Side-chain changes in a minibinder against an FCP1 homology domain-containing protein

We begin with an 88-residue minibinder that lays two helices, and the loop between them, against an FCP1 homology domain-containing protein from unclassified Candidatus Saccharibacteria. Every structure and outcome here is computed, and none is measured.

The target: MGDGEDMAGAIKNMKPALYLDIDGVLLANEENLAIGAAEFIKYAADNFDVYWLTTHCMDGTTGHAIEYLQRGSDEDLRPWLEKFKPVTWSLKKTEAIDFTKPFLWFDDDCFSGEKIDLHEHGVFNSWIEVNLAKYPDQMVHELKLLKSIVEEG

The starting binder: MSEEEKEIEERYEFLLSRAASQISSLAEAFSDLSEEEKKELGSEFFESSFEMAAKQISNPDALTRFAKELFEEILEKLGIESFPEFNQ

A model of the two together, with the target as the first chain:
Amino acid sequence: MGDGEDMAGAIKNMKPALYLDIDGVLLANEENLAIGAAEFIKYAADNFDVYWLTTHCMDGTTGHAIEYLQRGSDEDLRPWLEKFKPVTWSLKKTEAIDFTKPFLWFDDDCFSGEKIDLHEHGVFNSWIEVNLAKYPDQMVHELKLLKSIVEEG
Amino acid sequence: MSEEEKEIEERYEFLLSRAASQISSLAEAFSDLSEEEKKELGSEFFESSFEMAAKQISNPDALTRFAKELFEEILEKLGIESFPEFNQ
């Protein structure tokens, strides 16, 4: 008999993907990292499959995104940022998302067509709205979410 | 009031505010649904939001309060009188 752990273990061992925008999520503005973003970046890079879901990677490369974000940080974050992979899309960011696996998408914006795609796949709470204008330290809270996922998975 | 209690209350208010913003956005995107379809959306949103909040709110009384306020927020934003709170 396989024990009941085999199926539960396989589900718990699925590593969720993270899809991250830069502006309004990891940067509060062009010159300043969002509060808590450095620790969020490190934890995400160390524990999750992370993708740049940002217009800064539309050419399929990450160098611009890394240097753009690094300008907002006194600490050298490049060792962690280099682990994030680029994706591209044409009309909707949801084109770049792998819906066959669990994921979280951190973004300050989500268009109606993208909301429809999320709903049709039954995953509309996978978009995590970020609003740094209202909650300047939101990424501190979102780090706790990531930690809770890792501790429960 | 302790620092831990302040952090818990701040987390609660943040999670509820974010859920309210999300359901408002969904209500706009799906404004042409039938009443029965809106109830289904409400149930799906409630279950998902509650499960995510339960990972972050450890106090049982606070989590119960969150569920009640989330339920009321969903009713208001979707313009419905009721829905099953958990996926049936």

The binder's first helix runs from target His141 and Tyr135, across a strand spanning Trp127 to Glu129, to Lys115. The loop covers target Ile116 and His119, and the second helix returns over target Phe124, Asn125 and Leu145 toward Glu152. Each mutant is built on the best design so far, which we call the current lead, and is compared with it.

We start with four binder changes together: Glu10Thr, Phe30Tyr, Leu41Asp and Glu44Pro. Glu10 grazes target His141, Phe30 rests on target Lys115, Ile116 and His119, and Leu41 and Glu44 lean on target Phe124. Honestly, this mutant looks like a step backward in predicted binding. It cannot be placed on the target with confidence. A charge beside an aromatic ring or a proline within a helix could be costly, but we cannot single out one change.

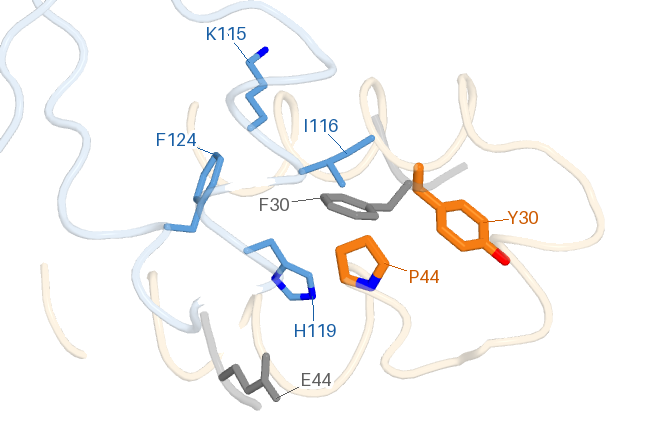
Phe30Tyr and Glu44Pro near target Lys115, Ile116, His119 and Phe124, with old side chains gray, new ones orange and target residues blue. Each close-up shows one of several predicted models, with close polar atoms joined by dashes; some don't hold up in repeat predictions, and the text doesn't count them.

Next, Phe45Asn replaces a ring on the second helix that lies against target Phe124 and Asn125. Taken on its own, Phe45Asn appears to disfavor binding in the prediction. No dependable arrangement emerges, plausibly because a small polar amide cannot cover the target's phenylalanine as a ring does.

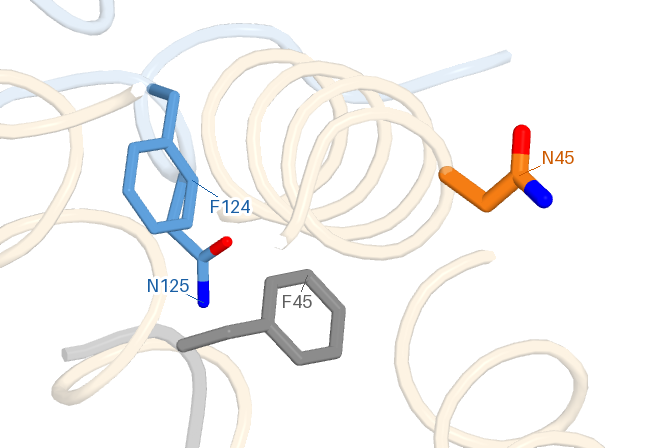
Phe45Asn, laid onto the earlier design's pose, beside target Phe124 and Asn125.

Farther along that helix, Lys55His alters a lysine that forms a salt bridge with target Glu152. Think of Lys55His as a downgrade to predicted binding. The mutant's placement is uncertain. Histidine is shorter, stiffer and mostly uncharged, so we cannot tell from this mutant whether shape or charge is responsible.

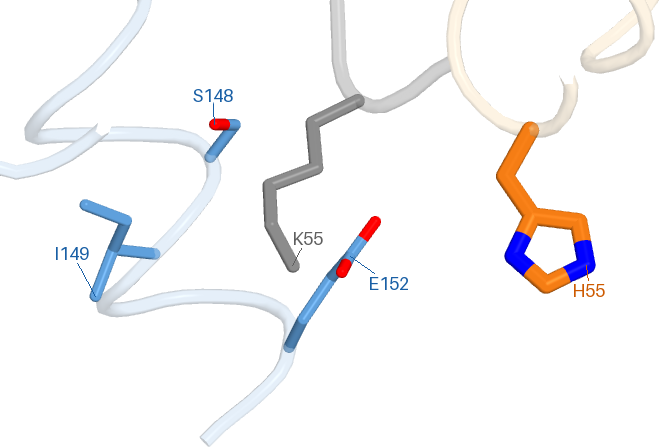
Lys55His, laid onto the earlier design's pose, near target Ser148, Ile149 and Glu152.

On the first helix, Arg18Gly comes with Ala29Ile. Arg18 lies across target Ile128 and pairs with Glu142, while Ala29 sits against target Lys115. Against the target, this pair registers as a predicted regression from the current lead. There is no trustworthy pose to inspect. Glycine removes a salt bridge and may loosen the helix, and isoleucine may crowd a tight spot; either could account for it.

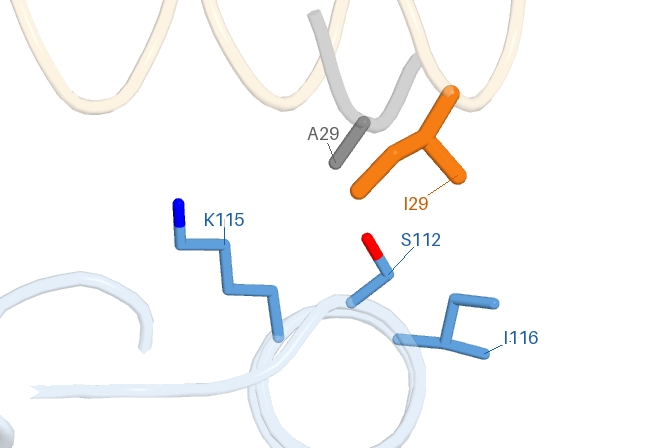
Ala29Ile beside target Ser112, Lys115 and Ile116.

Still on the starting design, Lys55Asp reverses the charge of the lysine paired with target Glu152. Honestly, the Lys55Asp mutant looks like an improvement in predicted binding, and it becomes the current lead. Asp55 holds no steady target contact, while distant binder Phe14 gains packing against target Glu142. The salt bridge is evidently dispensable, though the local contacts do not explain the gain.

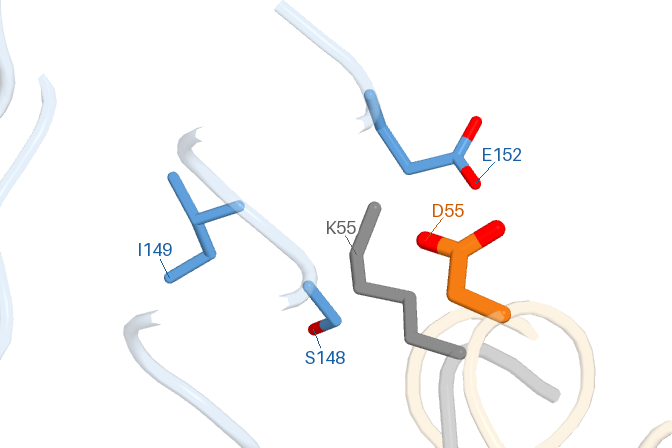
Lys55Asp near target Ser148, Ile149 and Glu152.

Now take Ser48Gly, at a serine that nestles against target Asn125 and hydrogen-bonds to it. Taken on its own, Ser48Gly appears to disfavor modelled binding strongly. The binder finds no convincing position. Glycine lacks the hydroxyl and makes a helix more flexible, so the change probably costs both a polar contact and some structural support.

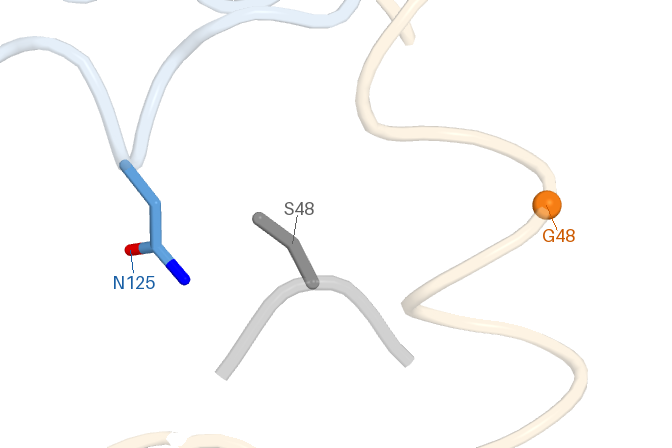
Ser48Gly, laid onto the earlier design's pose, next to target Asn125.

In the loop, Leu33Tyr changes a residue with no lasting hold on the target. Think of Leu33Tyr as a downgrade to expected binding. The complex becomes uncertain, and no lost contact at this position explains why. Perhaps the larger ring disturbs the binder's own loop.

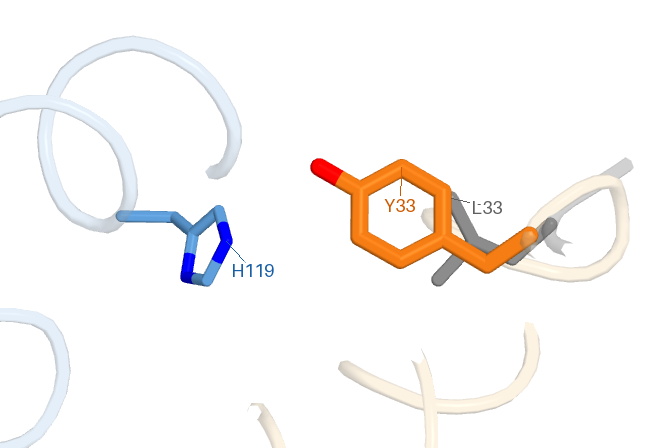
Leu33Tyr near target His119.

With Met52Gln we return to the second helix, where the methionine now only brushes target Asn125 and Ile128. Set against the current lead, Met52Gln is a computed regression. We get no reliable view of its contacts. Glutamine has a similar length but a polar tip, which suggests that this spot beside the target's isoleucine prefers a nonpolar group.

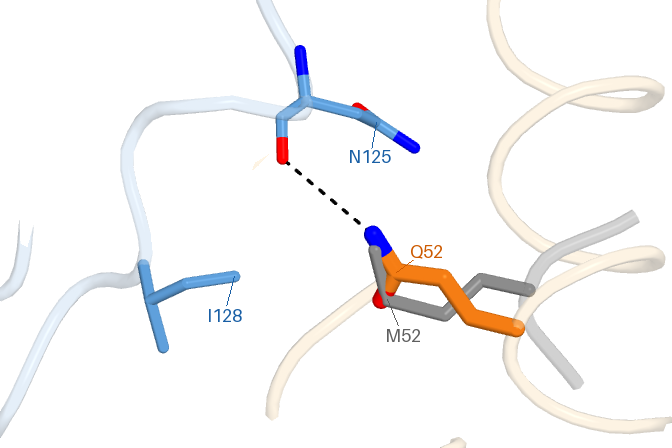
Met52Gln beside target Asn125 and Ile128.

Two tyrosines arrive together in Arg11Tyr and Ser49Tyr. Arg11 hydrogen-bonds to target His141 and lies against Lys144, and Ser49 hydrogen-bonds to target Asn125. Honestly, this double mutant looks like an improvement in the prediction, and both changes join Asp55 in the current lead. The rings trade those hydrogen bonds for packing on the same partners, and binder Gln22 gains contact with target Glu129. Broader surfaces, or less positive charge beside target Lys144, may help, but neither change is tested alone.

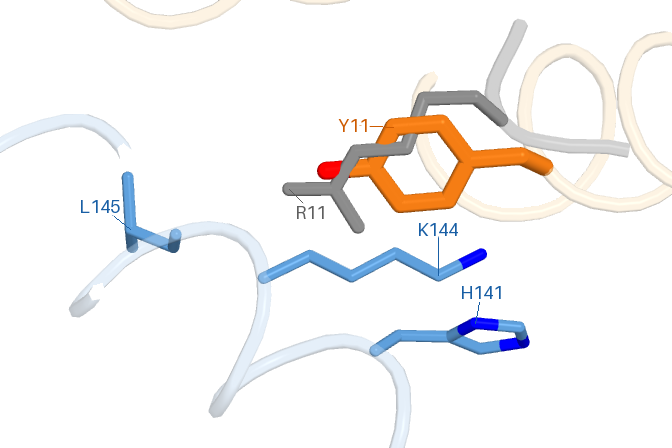
Arg11Tyr with target His141, Lys144 and Leu145.

Leu26Tyr enlarges a first-helix residue that rests on target Phe124. Taken on its own, Leu26Tyr appears neutral for predicted binding, so the leucine stays. The tyrosine touches target Lys115, Phe124 and Trp127 and hydrogen-bonds to the Phe124 backbone. Elsewhere some contacts form and others vanish, including that of binder Phe45 with target Asn125, so gains and losses may cancel.

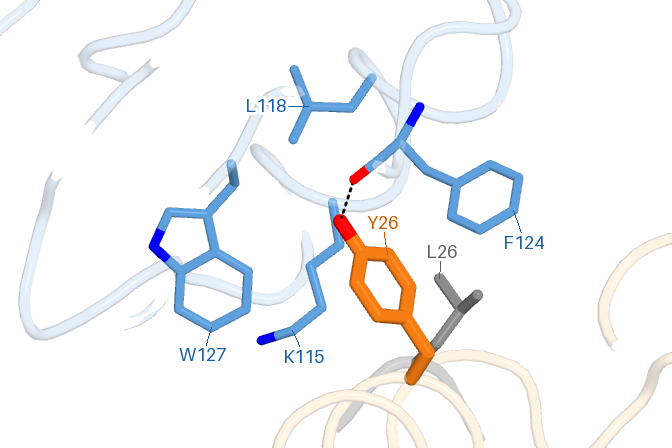
Leu26Tyr among target Lys115, Leu118, Phe124 and Trp127.

Leu26Arg replaces the same leucine on target Phe124 with a long, charged side chain. Think of Leu26Arg as a large downgrade to predicted binding. No credible docking results. Since tyrosine fits here, size alone is an unlikely cause; more probably, positive charge suits this aromatic patch near target Lys115 poorly.

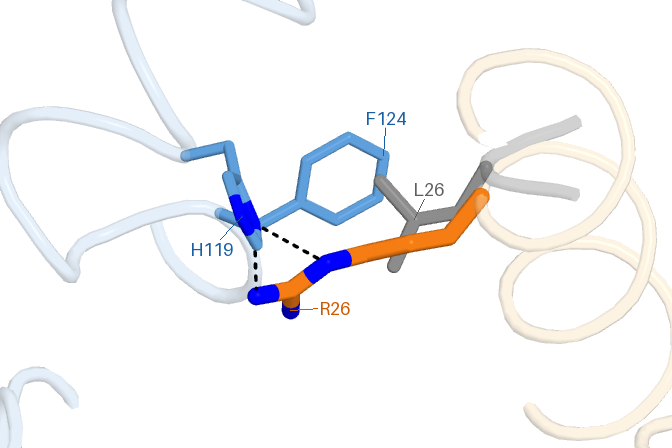
Leu26Arg near target His119 and Phe124.

Back in the loop, Phe30Trp expands the ring that covers target Ile116 and His119. For the binder against this target, Phe30Trp comes out as a steep predicted regression from the current lead. Its placement is unresolved. A reasonable inference is that the loop has too little room for the double ring.

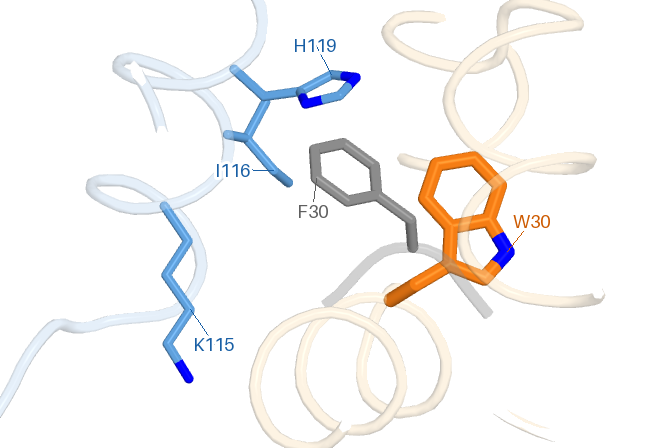
Phe30Trp beside target Lys115, Ile116 and His119.

Asp55Leu revisits the aspartate, whose negative charge now sits close to that of target Glu152. Honestly, the Asp55Leu mutant looks like an improvement in computed binding, and leucine is carried forward. Leu55 has no steady target contact in this model. Binder Gln22 gains packing on target Trp127 and Ala29 on target Ser112. At target Asn125, binder Ser48 switches to a backbone hydrogen bond and Phe45 loses its packing. Relief of repulsion and leucine's greater liking for helices are both plausible reasons.

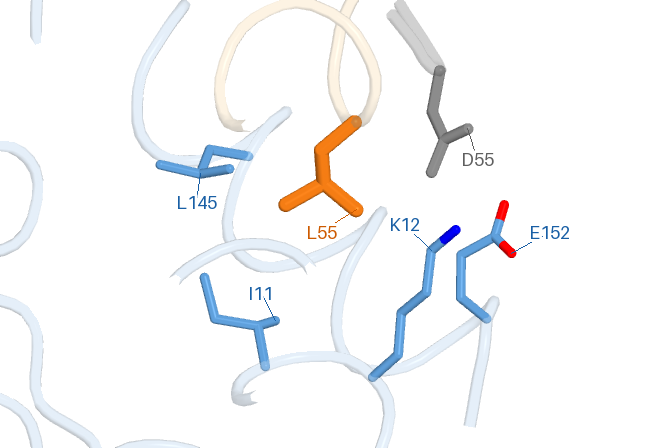
Asp55Leu with the target's Ile11, Lys12, Leu145 and Glu152.

Gln22Asn and Phe30Val shorten two side chains at once. Gln22 lies along the target strand and hydrogen-bonds to the backbone of Trp127 and Glu129, while Phe30 touches target Ile116, His119 and Phe124. Taken as a pair, these changes appear to disfavor predicted binding heavily. The mutant has no well-defined pose. Asparagine may fall short of the strand and valine may leave a gap, but we cannot separate the two.

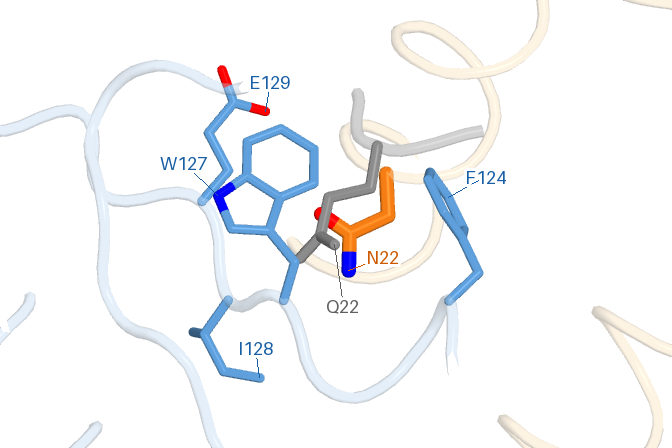
Gln22Asn near target Phe124, Trp127, Ile128 and Glu129.

Consider Glu4Lys, Phe30Met, Glu44Gln and Ser58Lys together. Glu4 and Ser58 have no regular target partner, Phe30 covers target Ile116, His119 and Phe124, and Glu44 hydrogen-bonds to target His119. Think of this set as an upgrade to predicted binding; all four enter the current lead. Lys58 forms a salt bridge with target Glu152, Met30 rests on target His119, Gln44 skims target His119 and Asn125, and Lys4 stays unengaged. Among other shifts, binder Phe45 regains target Asn125 and Tyr11 loses target Lys144. The new salt bridge may contribute, though no mutant isolates it.

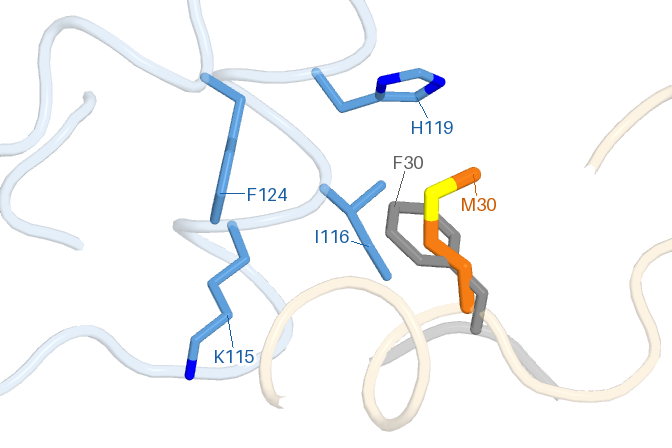
Phe30Met beside target Lys115, Ile116, His119 and Phe124.

Another group combines Tyr11Lys, Ser25Asn, Phe45Tyr and Tyr49Gln. Tyr11 lies on target His141, Ser25 on target Lys115, Phe45 on target Phe124 and Asn125, and Tyr49 on that same asparagine. Compared with the current lead, this mutant is a large computed regression. Asn25 adds a hydrogen bond to target Glu129 and Gln49 one to target Asn125, yet Lys11 hardly reaches target His141, Tyr45 leaves target Phe124, and binder Met52 loses target Ile128. The added polar bonds seem not to repay the lost packing, although the cost cannot be assigned to one change.

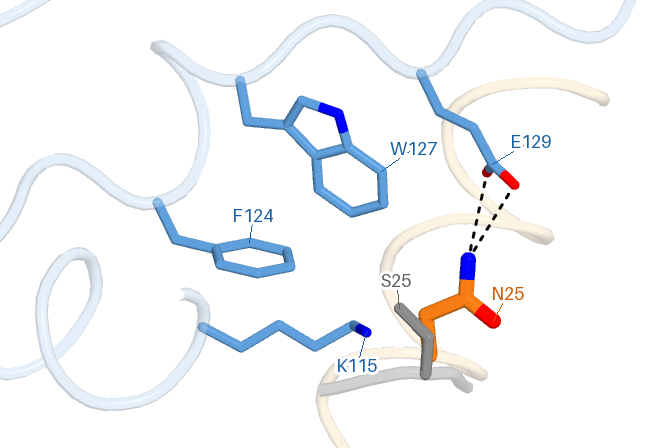
Ser25Asn among target Lys115, Phe124, Trp127 and Glu129.

Ser25Gly removes the small side chain that meets target Lys115. Honestly, the Ser25Gly mutant looks like a wash for predicted binding, and the serine stays. Glycine keeps only a glancing contact with that lysine. Unlike binder Ser48, this serine has no hydrogen bond with the target to lose, which may be why glycine is tolerated.

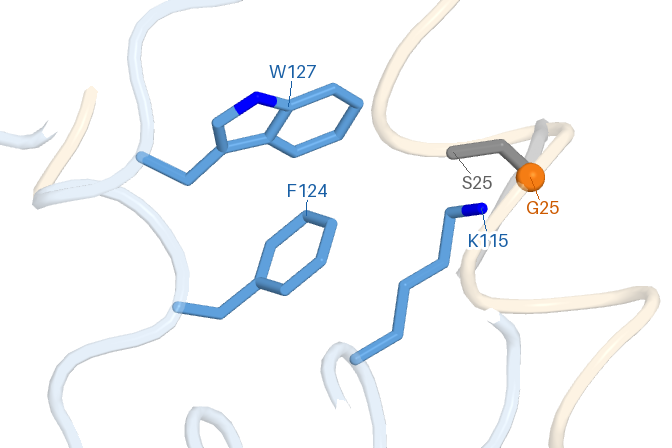
Ser25Gly near target Lys115, Phe124 and Trp127.

The best design overall therefore carries Glu4Lys, Arg11Tyr, Phe30Met, Glu44Gln, Ser49Tyr, Lys55Leu and Ser58Lys. Its predicted binding is far better than that of the starting design, and its interface is modelled with confidence.

Its sequence: MSEKEKEIEEYYEFLLSRAASQISSLAEAMSDLSEEEKKELGSQFFESYFEMAALQIKNPDALTRFAKELFEEILEKLGIESFPEFNQ

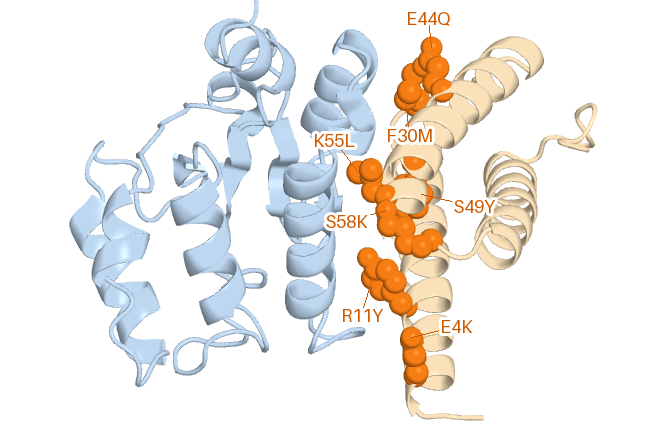
The whole final complex, with the target pale blue, the binder pale orange and the side chains that differ from the start as orange spheres.

So what does this target want from a binder? On the first helix, the predictions favor a design with rings at positions 11 and 14 against target His141, followed by a polar stretch. There Arg18 pairs with target Glu142, Gln22 reaches the backbone of target Trp127, Ser17 bonds to target Lys134 and Tyr135, and Ser21 to target Glu129. Binder Phe14, Ser17 and Ser21 are never varied, so their case rests on contacts alone.

Around target Phe124, Asn125 and Ile128, the predictions favor largely nonpolar cover: leucine or tyrosine at binder position 26, phenylalanine at 45 and methionine at 52, with a hydrogen-bonding serine at 48. Near target Glu152 they prefer leucine at 55. Binder Tyr11, Met30, Tyr49 and the salt-bridging Lys58 also belong to the favored interface, though each arrives alongside other changes.

The predictions discourage arginine at binder position 26, tryptophan at 30, tyrosine at 33, glycine at 48, histidine at 55, and polar amides at 45 or 52. More broadly, they favor keeping the existing packing intact over adding hydrogen bonds at its expense.